User: How can a minibinder grip a site that combines a strand edge, oily side chains and acidic residues? The target is an RNase H type-1 domain-containing protein from Fagaceae.

Target: MNQRNCILYGGQLKHPTNLNKRAEEFLEEFKHSQVSLDSSPREQLIGDSWQPPPAMEYKLNFDAAIFLGLEKSGIGAIIRNDKGEVMAGMSAIGPKVDTSEEAELLACRRSIEFTVDAGFTRLVIEGDNFNVMHAISSDVANYSFLGNVVDDIRHLISGLQWATTSKIRRGSNKVAHALAQHAKNLDYDLFWLEDSPPPAMEALYQDLILL

Starting binder: LEREKKYRYYFSFNDRRFLMVEFETPDRVEIFLYDLNNPDAPIGSINFRRRDPDRLEESLERFQRFFQRQLARYLRDRDDDGDDDLTFRFVELE

Here is the predicted structure of the unmutated complex.
Amino acid sequence: MNQRNCILYGGQLKHPTNLNKRAEEFLEEFKHSQVSLDSSPREQLIGDSWQPPPAMEYKLNFDAAIFLGLEKSGIGAIIRNDKGEVMAGMSAIGPKVDTSEEAELLACRRSIEFTVDAGFTRLVIEGDNFNVMHAISSDVANYSFLGNVVDDIRHLISGLQWATTSKIRRGSNKVAHALAQHAKNLDYDLFWLEDSPPPAMEALYQDLILL
Amino acid sequence: LEREKKYRYYFSFNDRRFLMVEFETPDRVEIFLYDLNNPDAPIGSINFRRRDPDRLEESLERFQRFFQRQLARYLRDRDDDGDDDLTFRFVELE
Repeated sequence: MNQRNCILYGGQLKHPTNLNKRAEEFLEEFKHSQVSLDSSPREQLIGDSWQPPPAMEYKLNFDAAIFLGLEKSGIGAIIRNDKGEVMAGMSAIGPKVDTSEEAELLACRRSIEFTVDAGFTRLVIEGDNFNVMHAISSDVANYSFLGNVVDDIRHLISGLQWATTSKIRRGSNKVAHALAQHAKNLDYDLFWLEDSPPPAMEALYQDLILL
Repeated sequence: LEREKKYRYYFSFNDRRFLMVEFETPDRVEIFLYDLNNPDAPIGSINFRRRDPDRLEESLERFQRFFQRQLARYLRDRDDDGDDDLTFRFVELE
């Protein structure tokens, strides 16, 4: 019997294959539900303030940062519920990139993977780059040199129980921006589960006081 | 006065050795994960808060899934393809 074998809270970690299968089961079970809540969530266009998702849904905000001279990028992601409570957050180190669209696409893919790993599959997905948000919401073949990344993102989205995408202004993406910028100083990735990320506390506060 | 508790766990995942360093208070856990083949810096840090006692089991299941997926993702990026089984070898810490 392993003393403290069960990490943190006394549970034994399950075989990762079983965990992957369970995530796939979540995604498959929800593909057939009526996923459109209607277009009302996209009508949250008043001002530059962040708006919470509908009840039972989660909102993923993501952003990228390019750190010229450091030969790397930053990735920020935050998942919040209908009360604006943080469900998960990430500040992660991204690769060297040549363009803002490349940075944003790679951050989008990484952020959706993170969100699924954290157990959330009913998503409003928000980013502040029009070309990226348009590309991932389209069903037209993308032949750009980033087309494989766009295809990966579309595949991830298609596997979600429910998803919609929204392009927002940077003023509505302050938390994700703060997390992406924080990665400049990191040597490793930071994750928060059900805890507010300290690097984004001011942005989180600003989002809450505008509701 | 509430004391922060510190634990260290040596474990294996897919025949690769890891160290987890855990800092625990009554409502929060902070974890640093080290690959013992490259221990100069953590490979990541996870912060978990015990927000709602009525949903604690659900939160723990979500954490365990997330933790295991991060290990699997780390090893996949290094082209390791083991069975994704965890084993533990303890060293007492306190």

Advisor: It has to satisfy backbone hydrogen bonds, cover nonpolar surface and accommodate charge. Here the binder's fourth strand pairs with target residues Asp189 to Leu193, while its first helix lies against the target helix bearing Glu113, Phe114 and Asp117. All structures and binding outcomes here are computed, and none has been measured.

User: What does F48Y/Q68K do to the starting binder?

Advisor: Computed binding is about unchanged. Binder Phe48, on the pairing strand, rests against target Leu193, which tyrosine only grazes. On the helix, Gln68 has no steady partner, and lysine just brushes target Tyr9. The binder docks differently, and the starting design remains the current lead.

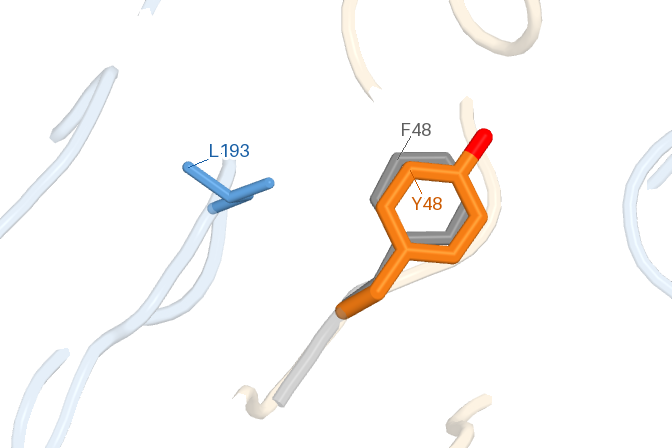
F48Y beside target Leu193, with the old side chain gray, the new one orange and target residues blue. Here and below, any dashes link polar atoms that lie close in one sampled model; the text counts only contacts that most of the models share.

User: And D84H?

Advisor: It is predicted to be harmless, though no help. Neither aspartate nor histidine at this binder loop position engages the target steadily, which may explain the tolerance despite a different docking arrangement.

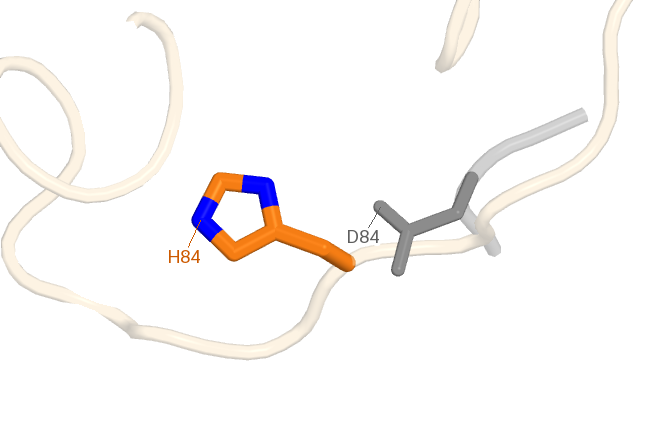
D84H, with no target residue near enough to draw.

User: What about N47E?

Advisor: The calculation strongly disfavors it. Binder Asn47 pairs through its backbone with target Phe191 and Leu193, makes a further hydrogen bond to the Phe191 backbone, and lies against Trp192. Glutamate keeps the pairing and hydrogen-bonds to Trp192, but loses that further bond and brings negative charge near target Asp195. The lost bond and the repulsion are both plausible causes.

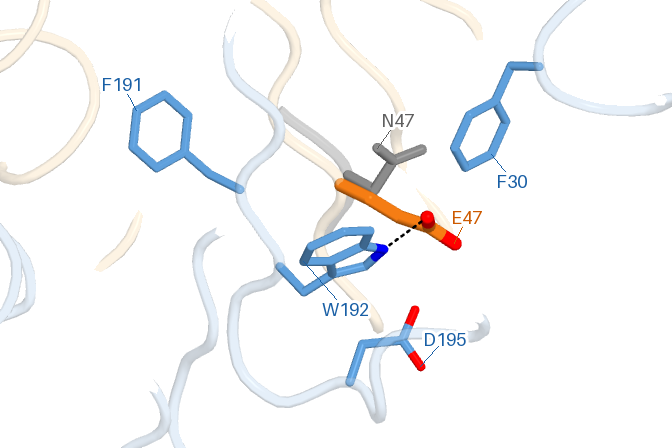
N47E with target Phe30, Phe191, Trp192 and Asp195.

User: How does F90I fare?

Advisor: It is predicted to bind about as well as the current lead. Binder Phe90, in a loop, only skims target Gln3, and isoleucine has no steady contact. Binder Arg51 also loses its bond to the target Glu194 backbone, with no evident cost.

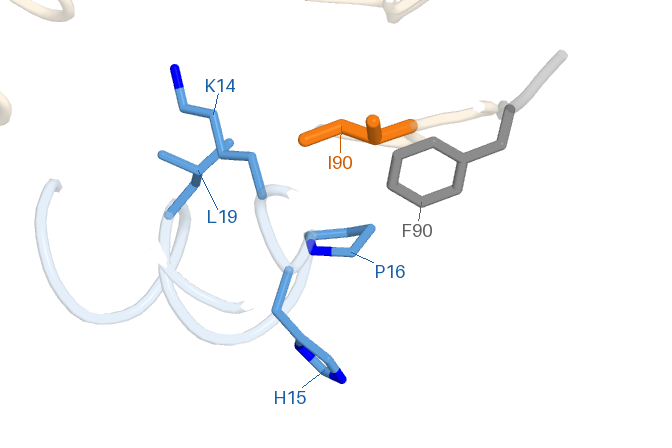
F90I with target Lys14, His15, Pro16 and Leu19.

User: What happens with Q64L/F66W on the helix?

Advisor: Computed binding drops sharply. Binder Phe66 nestles among target Phe114, Asp117, Ala118, Phe191 and Leu193. Tryptophan touches the same residues, and Leu64 reaches target Leu8 where glutamine had no partner. However, binder Arg49 loses its backbone pairing with target Leu193, and binder Arg51 its bond to target Val86. The larger ring may pry the interface apart, but the substitutions cannot be judged separately.

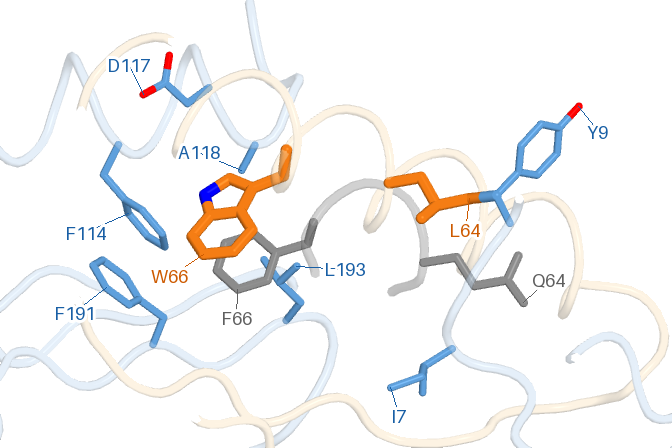
Q64L/F66W with target Ile7, Tyr9, Phe114, Asp117, Ala118, Phe191 and Leu193.

User: And R49K/R65M?

Advisor: The calculation shows no real preference. On the binder strand, Lys49 preserves arginine's positive charge, backbone pairing with target Leu193 and contact with Asp195. On the helix, Met65 gives up only glancing contacts with target Asp117 and Gly119. Binder Arg69 trades its salt bridge with Asp117 for a bond to the target Val116 backbone. The current lead stays.

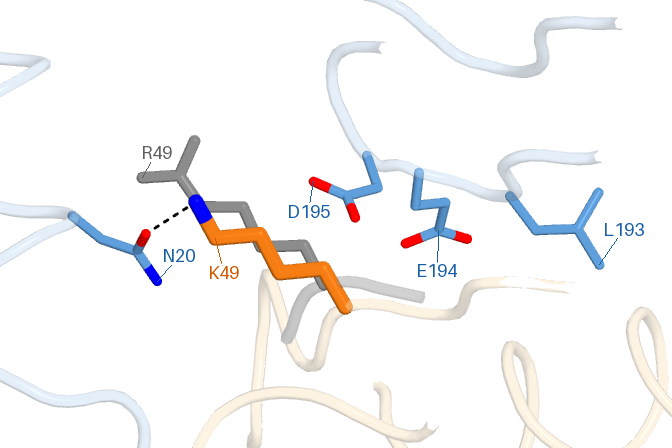
R49K with target Asn20, Leu193, Glu194 and Asp195.

User: What does E30R/Q70R do?

Advisor: This design is a better predicted binder and becomes the current lead. Binder Gln70 hydrogen-bonds to target Asp117, whereas arginine forms a salt bridge there and reaches target Phe191. That pairing of charges may outweigh its proximity to the target's positive Arg110, which binder Arg73 no longer approaches. Binder strand position 30 has no steady contact before or after, but its charge reversal could also contribute.

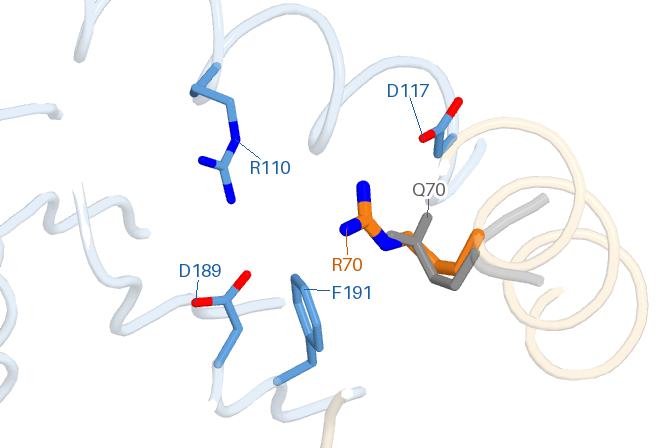
Q70R with target Arg110, Asp117, Asp189 and Phe191.

User: What about S45A on that background?

Advisor: Computed binding holds level, so it is not adopted. Like serine, binder Ala45 lies against target Tyr188 and pairs with Asp189 and Phe191. Those hydrogen bonds use the backbone, so the hydroxyl appears dispensable.

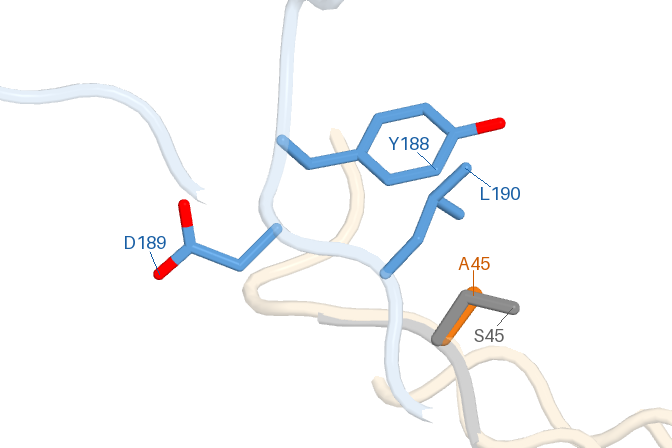
S45A with target Tyr188, Asp189 and Leu190.

User: And G44M next door?

Advisor: The calculation favors it, making E30R/G44M/Q70R the current lead. Binder Gly44 only brushes target Tyr188 and Asp189, while methionine lays a flexible, nonpolar side chain against target Phe191. Covering that ring probably helps. As the binder adjusts, its Arg69 gains bonds to the backbone of target Val116 and Asp117, and its Arg70 settles against Asp117.

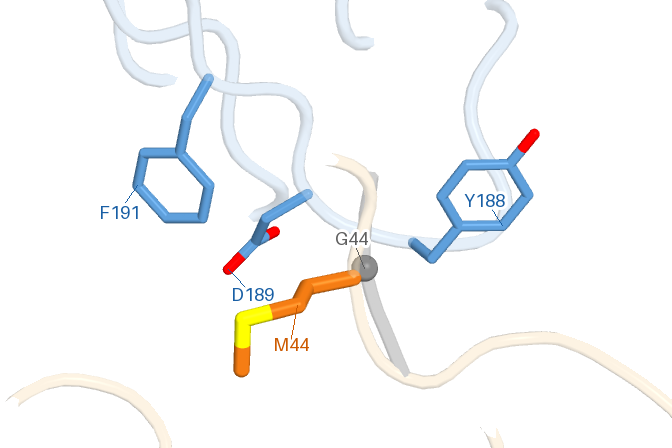
G44M with target Tyr188, Asp189 and Phe191.

User: How does R51Q/F66I compare?

Advisor: It is predicted to bind worse. Binder Arg51, in a loop, bonds to the backbone of target Val86 and Glu194, but glutamine bonds only to Glu194. Ile66 retains phenylalanine's neighbors with a smaller, branched shape. Binder Arg55 and Arg65 gain contacts with target Glu194 and Asp117, respectively, while binder Arg49, Ser59 and Arg62 lose theirs with Asp195, Glu194 and Phe120. Either substitution could be responsible.

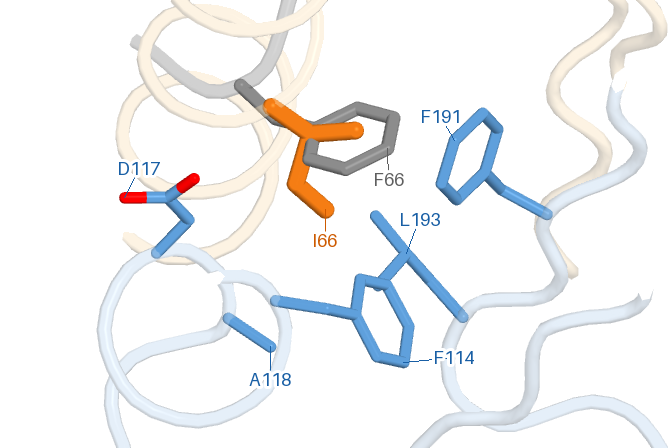
F66I with target Phe114, Asp117, Ala118, Phe191 and Leu193.

User: What about E24I/F90L?

Advisor: This is a much poorer predicted binder. In the current lead, binder Phe90 touches target Cys6, a contact leucine lacks. Binder strand position 24 has no steady partner either way. Binder Arg28 loses its packing with target Asp195, and binder Arg69 its bond to the Asp117 backbone, although binder Arg73 settles against Asp117. Since F90I was tolerated earlier, these contacts do not clearly explain so large a drop.

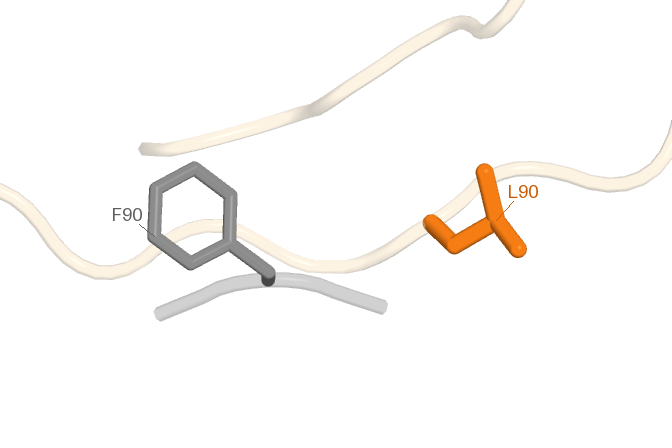
F90L, with no target residue near enough to draw.

User: Does S45A behave differently with Met44 present?

Advisor: Again it is predicted to be neutral. Alanine maintains serine's contact with target Tyr188 and its pairing with Asp189 and Phe191. The current lead keeps serine.

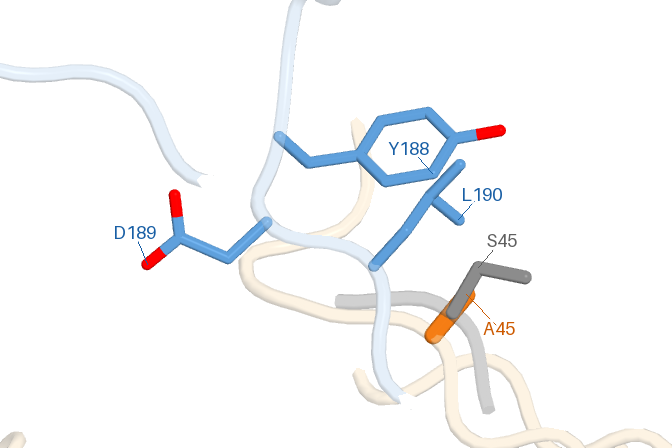
S45A with target Tyr188, Asp189 and Leu190.

User: And F48V/F66L?

Advisor: Predicted binding is about the same, so neither is carried forward. Binder Val48 sits against target Leu193, which Phe48 only grazes in the current lead. Binder Leu66 loses target Ala118 but keeps Phe114, Asp117, Phe191 and Leu193, adding a backbone hydrogen bond with Asp117. Leucine may suit this oily patch, though the docking differs and Val48 could be compensating.

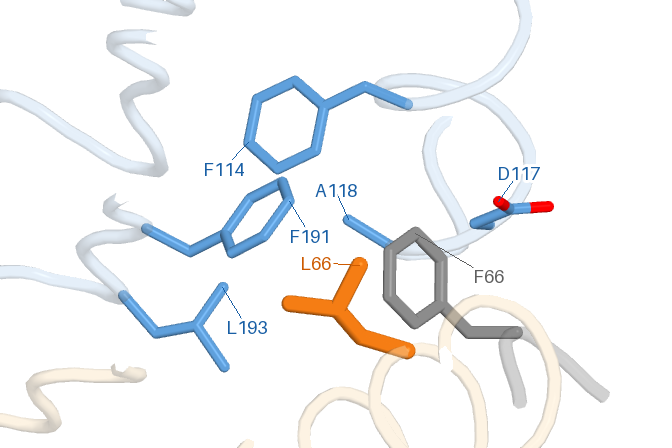
F66L with target Phe114, Asp117, Ala118, Phe191 and Leu193.

User: What does I43V/S45A do?

Advisor: The pair is predicted to be harmless, leaving the current lead in place. At binder strand position 43, both isoleucine and valine merely skim target Tyr188 and Asp189, so trimming probably costs little. Ala45 again preserves serine's contacts.

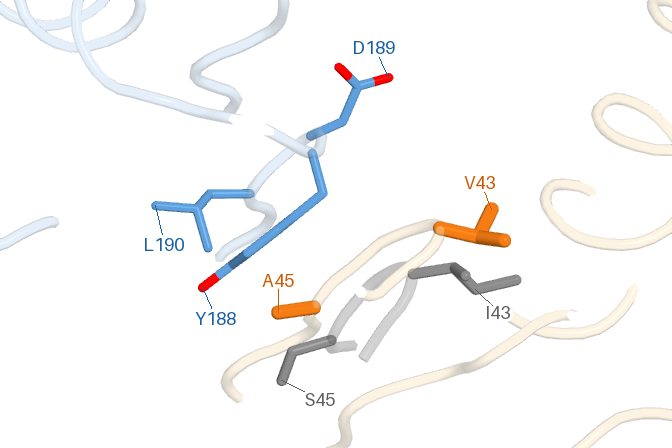
I43V/S45A with target Tyr188, Asp189 and Leu190.

User: How about F66Q/E92D?

Advisor: Computed binding falls steeply. Binder Gln66 touches target Phe114 and bonds to the Ala118 backbone, but abandons Asp117, Phe191 and Leu193. Binder Arg51 loses its bond to target Val86, and binder Arg69 and Arg70 each lose a contact with Asp117. Binder loop position 92 has no steady partner either way, so a polar amide in an oily patch is the likelier cause, though it is not isolated.

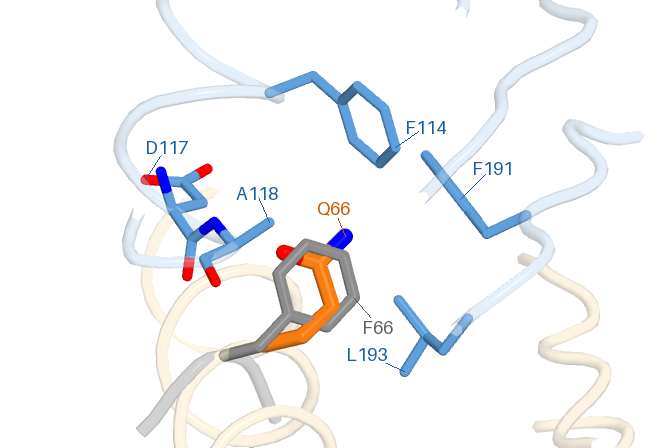
F66Q with target Phe114, Asp117, Ala118, Phe191 and Leu193.

User: Which design is best overall, and what does this target want?

Advisor: The best predicted binder is E30R/G44M/Q70R, whose interface is modelled with confidence.

Final binder: LEREKKYRYYFSFNDRRFLMVEFETPDRVRIFLYDLNNPDAPIMSINFRRRDPDRLEESLERFQRFFQRRLARYLRDRDDDGDDDLTFRFVELE

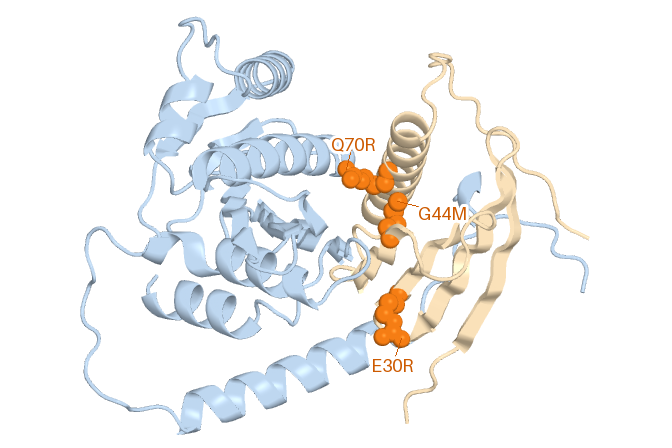
The final complex, with the target pale blue, the binder pale orange and side chains changed from the start as orange spheres.

The predictions favor backbone pairing from binder positions 45, 47 and 49 to the target strand, with serine or alanine at 45, asparagine at 47, and arginine or lysine at 49. They favor nonpolar cover for target Phe191 and Leu193, supplied by binder Met44, Ile46, Phe63 and Phe66. Binder arginines line the acidic rim: 69, 70 and 73 at target Asp117, 51 and 62 at Glu194, and 28 at Asp195.

At binder position 66, the predictions point toward phenylalanine or possibly leucine. Designs with tryptophan, isoleucine or glutamine there are disfavored, though each carries another substitution. The calculation also advises against E24I/F90L and, most directly, against glutamate at binder position 47, close to target Asp195.